# A nanobody against a Haloferax cupin

The target, a cupin from Haloferax: MSDSRPEPVVKRGGDIDYEAVGAAEGMSKGVLVSDADGAPNFAIRRFVLDAGASVPKHTNEVEHEQHVLSGRYVVGIEDEEYEVEAGDSIFIPAGTVHWYRNESSEEGSFLCAVPNGDDTIQVVDDE

The starting nanobody: QVQLQESGGGLVQAGGSLRLSCTASGRTDSIYAMGWFRQAPGKDREFVAAIILSTGRSDNAGSVKGRFTISRDNAKNTVYLQMNSLKPEDTAVYYCAADNDSLLREWVWYNYWGQGTQVTVSS

The two are predicted to dock like this:
């Protein structure tokens, strides 16, 4: 008997709805699997960075684990900048200031795994 | 596109109550969660409460727990924030937000935002 466990789900990539991220320029978010599907511990999201996209400096109260799926773009973490490309992985500790910019002519994308739970993000001025 | 319209803000005495409303229009079938954030002058935007429209499951910031209740009326594409036992520190512009994702406390990742409604709590 397994009546109490969430039902397994397979979601087709073509059925994922992408919506623009309001604070960013040229970024959209697709929710791949989450608590909407019955997953209790964390969600996996795919973010798309259009050519020229930018995401302002911000922090999160929880860690973010990311894996680059496509493209080449810049991630700012604290006072350092990292050029990342498909196949790279990124760990951003809780409370760490970070930002993104896609300075290339091609779209970039990454997976982001974030635990379910309380999280507060604040946009940080670069001054 | 989704448009969000807040209403119900105003001036109220400490200890009083106020109910905010937010009505969504446009492509509302893309919305999974709606919530409220607030911003006082000189402070960062902070999470207040959010609700999953399909289930009614909700989350509240610790600072308003027990005083504020978020609820929904899906027939009207509307969410409400019932604010009781108001304190001067609740004074802020209150923003409605909508997202295609679960109950995010992370304001930067929400898809859509209202224009905000002022709540002022006098002592």
């Amino acid at each position: 008997m397994s009546d109490s466990r969430p039902e397994p789900v397979v979601k087709r990539g073509g059925d994922i709805d992408y919506e623009a991220v309001g604070a960013a320029e040229g970024m959209s978010k697709g929710v791949l699997v989450s608590d909407a599907d019955g997953a209790p511990n964390f969600a996996i999201r795919r973010f798309v960075l259009d050519a020229g996209a930018s995401v302002p400096k911000h922090t999160n109260e929880v860690e973010h684990e990311q894996h680059v799926l496509s493209g080449r773009y810049v991630v700012g973490i604290e006072d350092e900048e990292y050029e990342v490309e498909a196949g790279d992985s990124i760990f951003i500790p809780a409370g760490t200031v970070h930002w993104y910019r896609n300075e290339s002519s091609e779209e970039g994308s990454f997976l982001c795994a974030v635990p379910n739970g309380d999280d507060t993000i604040q946009v940080v001025d670069d001054e | 596109q989704v448009q969000l319209q807040e209403s119900g803000g105003g001036l109220v005495q400490a200890g009083g109550s106020l109910r905010l409303s937010c009505t969504a229009s446009g492509r509302t079938d893309s919305i999974y969660a709606m919530g409220w954030f607030r911003q006082a002058p000189g402070k960062d935007r902070e999470f207040v409460a959010a609700i999953i429209l399909s289930t009614g499951r909700s989350d509240n910031a610790g600072s308003v727990k027990g005083r504020f209740t978020i609820s929904r009326d899906n027939a009207k594409n509307t969410v409400y924030l019932q604010m009781n036992s108001l304190k001067p520190e609740d004074t802020a512009v209150y923003y409605c937000a909508a997202d295609n994702d679960s109950l995010l406390r992370e304001w930067v990742w929400y898809n859509y935002w209202g224009q905000g409604t002022q709540v002022t709590v006098s002592s």

The site combines strand residues of the target, including Lys29, Val31, Arg45 and Phe47, with acidic loops and the helical Asp35 and Ala36. The nanobody engages it mainly through CDR3. Both chains are numbered sequentially, without an antibody numbering scheme.

All structures and binding outcomes here are computed, not measured. Each candidate carries substitutions in the nanobody and is compared with the baseline, the best design up to that point.

## R105K/Y112Q

In CDR3, Arg105 forms a salt bridge with target Asp118, and Tyr112 hydrogen-bonds to target Glu19. Given R105K/Y112Q, the model expects diminished binding. No reliable pose emerges. Lysine keeps the charge and glutamine can hydrogen-bond, so geometry may matter, but neither substitution can be singled out.

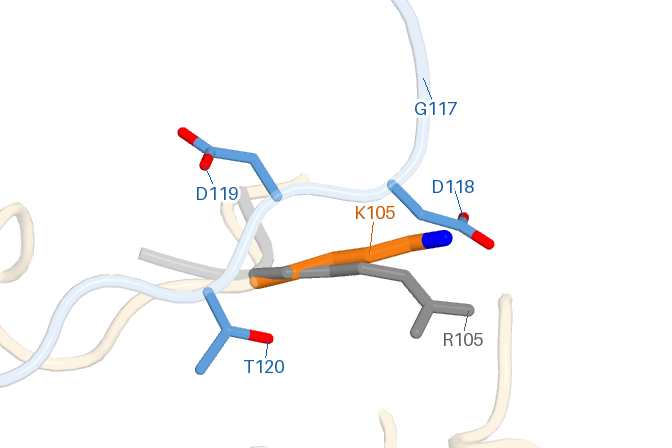
R105K is overlaid on the earlier pose near target Asp118 and Asp119, with the old side chain gray, the new one orange and target residues blue. Only one of the repeated predictions is pictured each time, with dashes for its possible hydrogen bonds; a bond that most other predictions lack is treated as absent in the text.

## E106F

Glu106 of CDR3 rests against target Ile121. The E106F variant is predicted to bind worse and is dropped. Its placement is uncertain, but a bulky aromatic ring may suit these polar, acidic surroundings poorly.

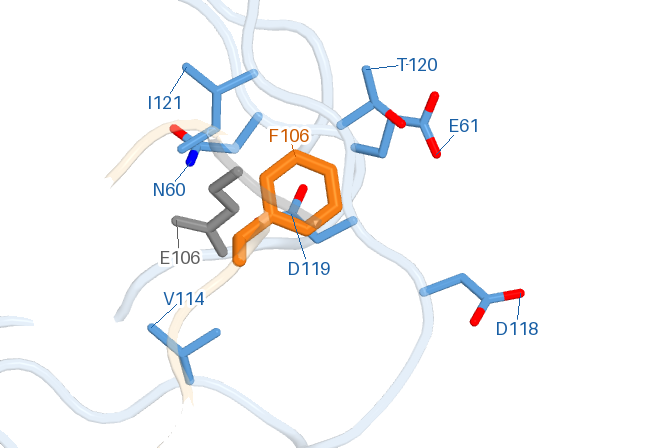
E106F is overlaid on the earlier pose near target Asn60, Glu61 and Ile121.

## D101W/N111G

In CDR3, Asp101 pairs with target Lys29 and Arg45 and touches Val31. Asn111 lies against target Glu19 and hydrogen-bonds to the Ala20 backbone. If tested, D101W/N111G should fall behind the baseline. The model cannot place it confidently. Losing the salt bridges or the asparagine's hydrogen bond could each be responsible.

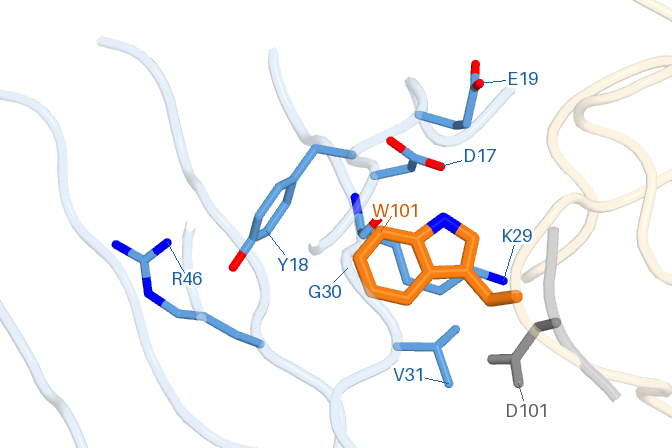
D101W is overlaid on the earlier pose near target Glu19, Lys29 and Val31.

## L103Q

Leu103 of CDR3 has no lasting contact with the target. With L103Q, the model expects improved binding, and this becomes the baseline. Gln103 packs against target Val114 and hydrogen-bonds to Asn116, while nanobody Arg105 now meets target Glu61. Glutamine probably helps by putting an idle position into contact.

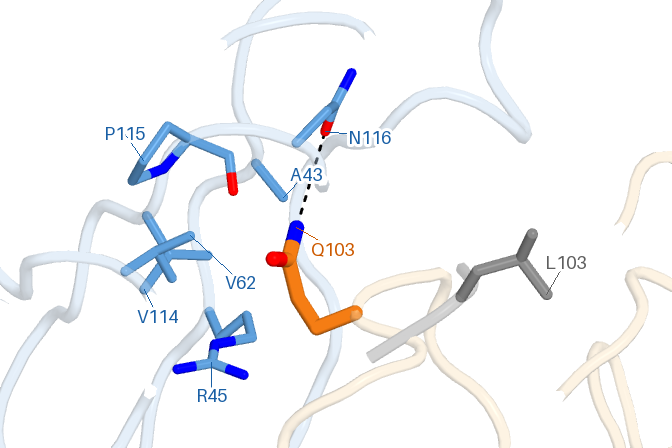
L103Q is shown near target Val114, Pro115 and Asn116, with the old binder overlaid on the new pose.

## S30R/A33S/I52V/T55D

Ser30 of CDR1 grazes target Glu19, and Ile52 of CDR2 grazes target Asp35. Ala33 (CDR1) and Thr55 (CDR2) make no persistent contact. The S30R/A33S/I52V/T55D variant is predicted to bind better, and all four substitutions are kept.

Arg30 forms salt bridges with target Asp17 and Glu19, while the other three stay clear. Nanobody Asn100 gains a hydrogen bond to the target's Lys29 backbone, and Asp101 loses its packing against target Arg45. The new ion pairs are a tempting explanation, but this candidate cannot apportion credit.

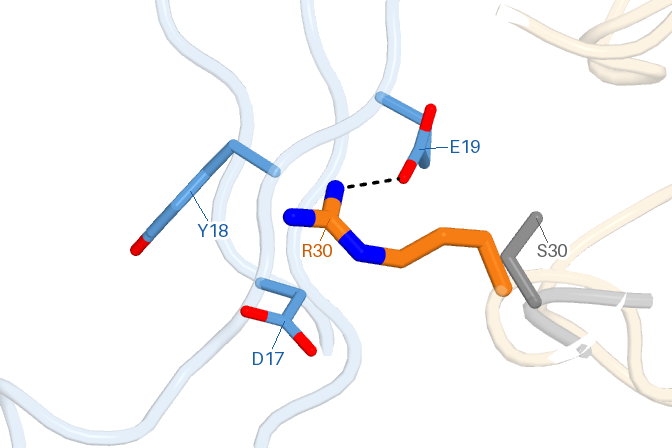
S30R is shown beside target Asp17, Tyr18 and Glu19.

## N111Y/Y112I

Nanobody Asn111 and Tyr112 both lie against target Glu19, hydrogen-bonding to the Ala20 backbone and to Glu19 respectively. In prediction, N111Y/Y112I comes out far behind the baseline, with no dependable pose. Isoleucine cannot replace the hydroxyl, and tyrosine may be too large at 111, so the pair probably disrupts the hold on this loop.

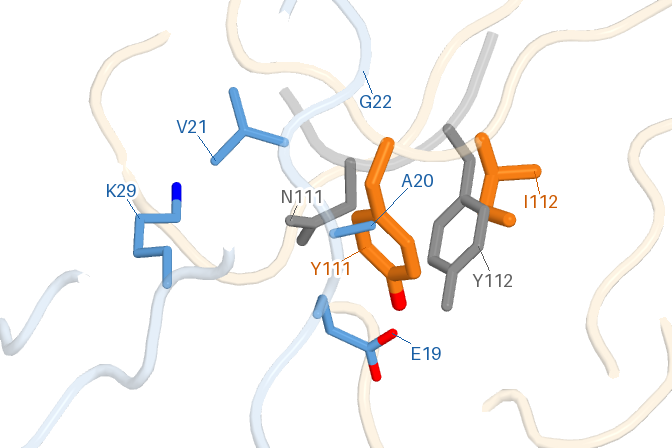
N111Y/Y112I is shown near target Glu19, Ala20 and Val21.

## D29S/R30I/D55T/Q103L

Nanobody Asp29 (CDR1) and Asp55 have no regular partners. Arg30 pairs with target Asp17 and Glu19, and Gln103 touches target Val114. Given D29S/R30I/D55T/Q103L, the model expects greatly diminished binding.

Ile30 retains only packing against target Glu19, which now pairs with nanobody Arg27. Leu103 meets target Arg45 instead of Val114, and nanobody Asn100 loses a hydrogen bond to target Lys29. Restoring leucine plausibly contributes, since replacing it helped earlier, but the other substitutions may share the cost.

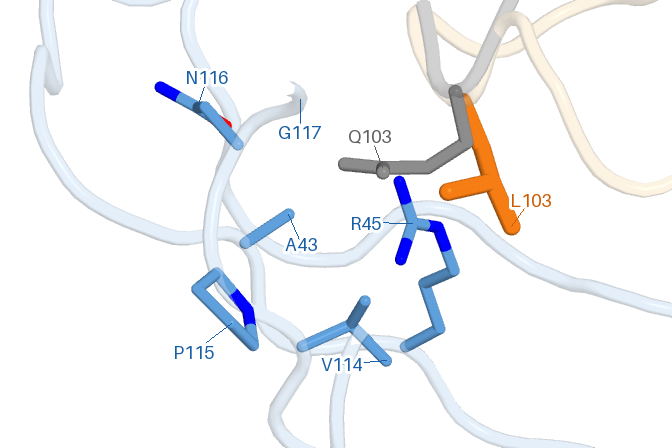
Q103L is shown among target Arg45, Val114, Pro115 and Asn116.

## R30S

The baseline's Arg30 bridges target Asp17 and Glu19. The R30S variant brings no clear predicted gain or loss, and arginine stays. Ser30 hydrogen-bonds to target Glu19, and nanobody Arg27 forms a salt bridge with it. Either these contacts compensate or the original bridges are worth little.

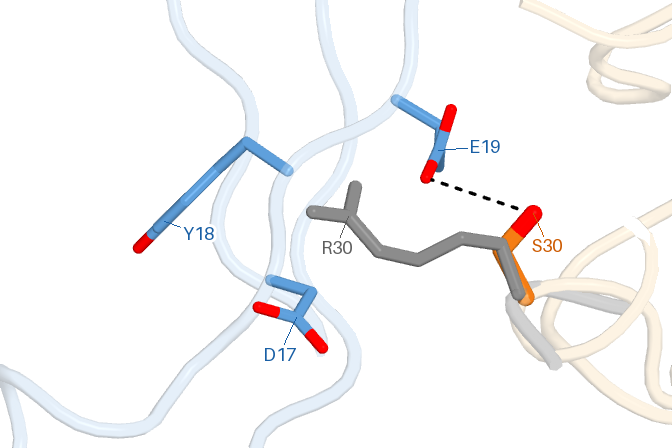
R30S is shown beside target Asp17, Tyr18 and Glu19.

## R105S/Y110M

Nanobody Arg105 now forms a salt bridge with target Glu61, and Tyr110 of CDR3 makes a backbone-to-backbone hydrogen bond with target Gly22. If tested, R105S/Y110M should trail the baseline by a wide margin. No pose is trustworthy. Serine gives up the charge pair, while methionine could keep the backbone bond but might support the loop less well. Their effects cannot be separated.

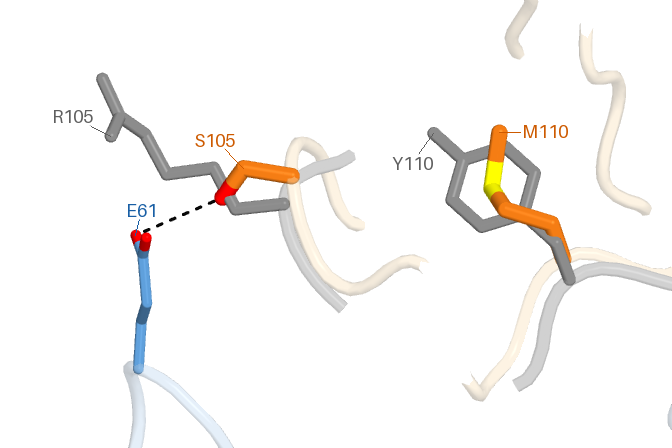
R105S/Y110M is shown with target Glu61.

## R30G

R30G removes the side chain that pairs with target Asp17 and Glu19. The model expects essentially unaltered binding, and the baseline stands. Gly30 makes no steady contact, which suggests that Arg30's salt bridges add little, perhaps because water competes for them. The earlier four-substitution gain therefore cannot be credited to arginine.

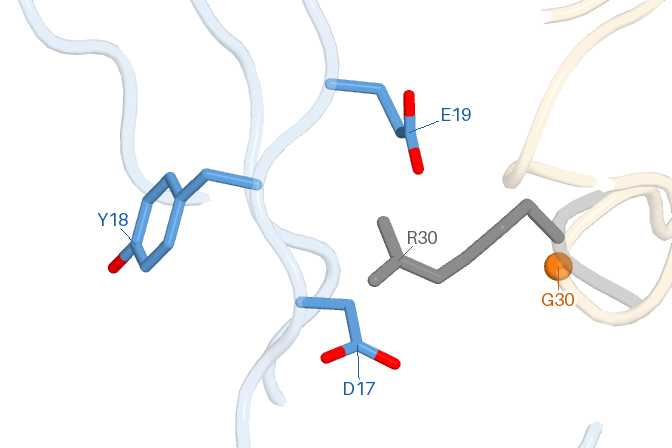
R30G is shown beside target Asp17, Tyr18 and Glu19.

## D99N

Asp99 of CDR3 forms a salt bridge with target Lys29. The D99N variant is predicted to bind better and becomes the baseline. Asn99 holds the same lysine through a hydrogen bond. With nanobody Asp101 already supplying a countercharge, a neutral amide may be cheaper to bury and less repelled by the acidic target.

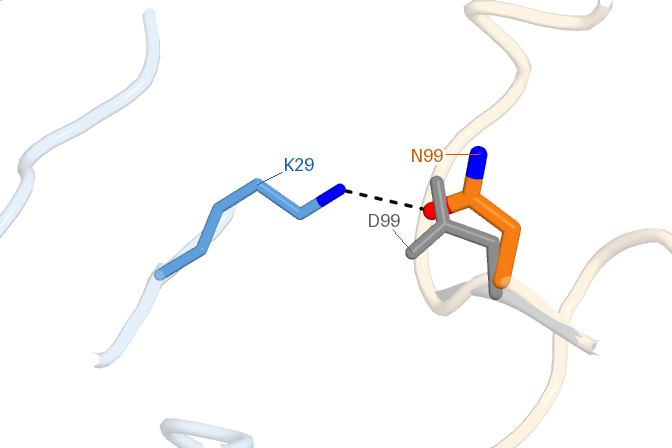
D99N is shown with target Lys29.

## D101G

Nanobody Asp101 pairs with target Lys29 and Arg45 and contacts Val31. If tested, D101G should come out behind the baseline. Gly101 only brushes target Lys29 and Val31, and nanobody Gln103 loses a hydrogen bond to the target's Pro115 backbone. The carboxylate probably anchors this stretch of CDR3, although glycine's flexibility could also hurt.

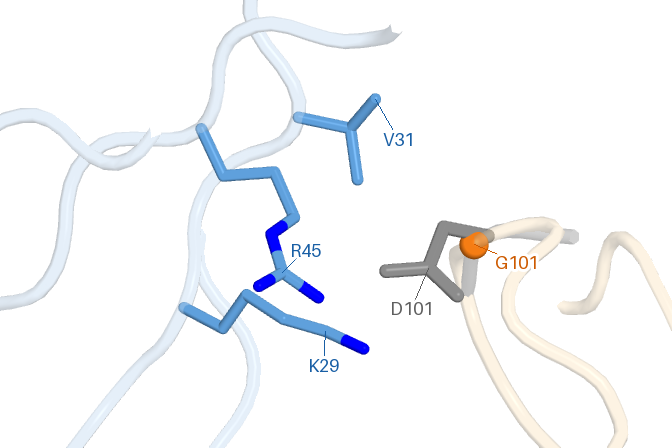
D101G is shown with target Lys29, Val31 and Arg45.

## Q103I

Nanobody Gln103 lies against target Val114 and bonds to the Pro115 backbone. Given Q103I, the model expects much the same binding, so glutamine remains.

Ile103 keeps the Val114 contact without the hydrogen bond. Nanobody Glu106 gains a salt bridge with target Arg45, while Val108 and Trp109 gain contacts with target Pro56 and Val55 respectively. These may compensate, or reaching Val114, as glutamine and isoleucine do and leucine does not, may matter more than polarity.

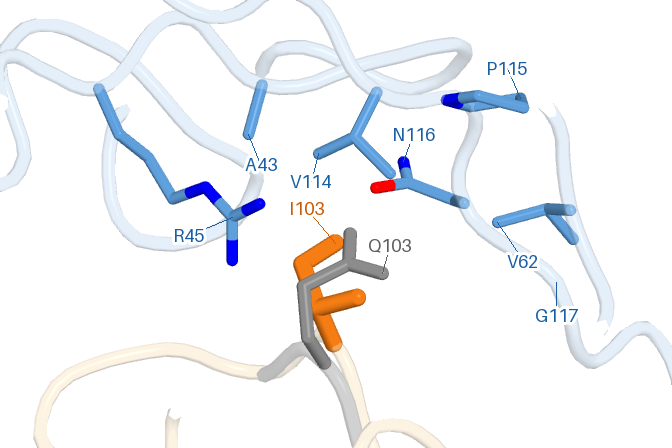
Q103I is shown among target Arg45, Val114, Pro115 and Asn116.

## D59G/N99F/N100Q/E106D

Asp59 of CDR2 skims target Thr120. In CDR3, Asn99 and Asn100 hydrogen-bond to target Lys29, and Asn100 also touches Glu19. Glu106 contacts target Asn60 and Glu61, bonding to the latter's backbone despite their like charges.

The D59G/N99F/N100Q/E106D variant is predicted to bind far worse and is set aside. It has no convincing pose. Disturbing the hydrogen bonds around target Lys29 is a plausible cause, though no substitution is isolated.

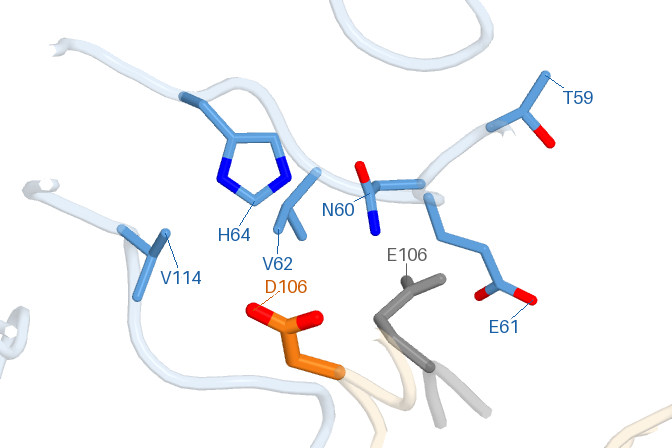
E106D is overlaid on the earlier pose near target Thr59, Asn60 and Glu61.

## E106D/V108I

Nanobody Glu106 sits against target Asn60 and Glu61, and Val108 of CDR3 touches target His58. If tested, E106D/V108I should come out ahead of the baseline, and both substitutions are adopted.

Asp106 keeps the earlier contacts, including the nearby like charge, and adds a hydrogen bond to target Asn60. Ile108 spreads across target Val55, Pro56 and His58. The shorter acid and the larger aliphatic group may each improve the fit. Aspartate is evidently tolerated at 106, which points to the other substitutions in the preceding candidate.

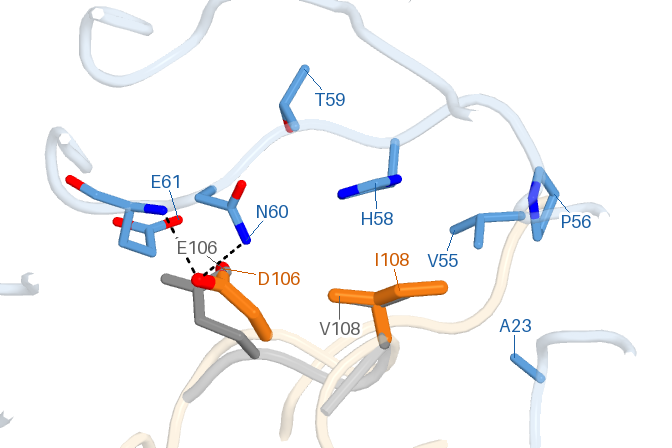
E106D/V108I is shown with target Val55, Pro56, His58, Asn60 and Glu61.

## What the target wants

The best design overall: QVQLQESGGGLVQAGGSLRLSCTASGRTDRIYSMGWFRQAPGKDREFVAAIVLSDGRSDNAGSVKGRFTISRDNAKNTVYLQMNSLKPEDTAVYYCAANNDSQLRDWIWYNYWGQGTQVTVSS

It carries S30R/A33S/I52V/T55D/D99N/L103Q/E106D/V108I and is predicted to bind far better than the starting nanobody, with a confidently modelled interface.

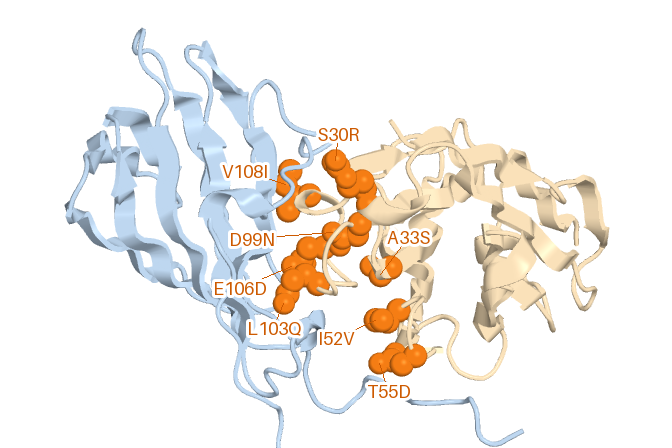
The complete complex shows the target in pale blue and the binder in pale orange, with side chains that differ from the start as orange spheres.

The predictions favor an interface carried by CDR3. Around target Lys29 and Arg45, they favor an acid at nanobody position 101 and a neutral amide at 99, alongside Asn100. Position 103 should reach target Val114, with either glutamine or isoleucine. As a pair, Asp106 against target Asn60 and Glu61 and Ile108 against target Val55 to His58 are preferred.

Nanobody Arg105, Tyr110, Asn111 and Tyr112 are best retained, although they were varied only in combination. Trp107 and Trp109 provide aromatic packing, and Tyr32 and Arg57 engage target Asp35, but none of these four was varied. Position 30 accepts arginine, serine or glycine about equally.

The predictions argue against removing the acid at 101, placing phenylalanine at 106 or restoring leucine at 103. They also caution against judging a substitution by its salt bridges alone.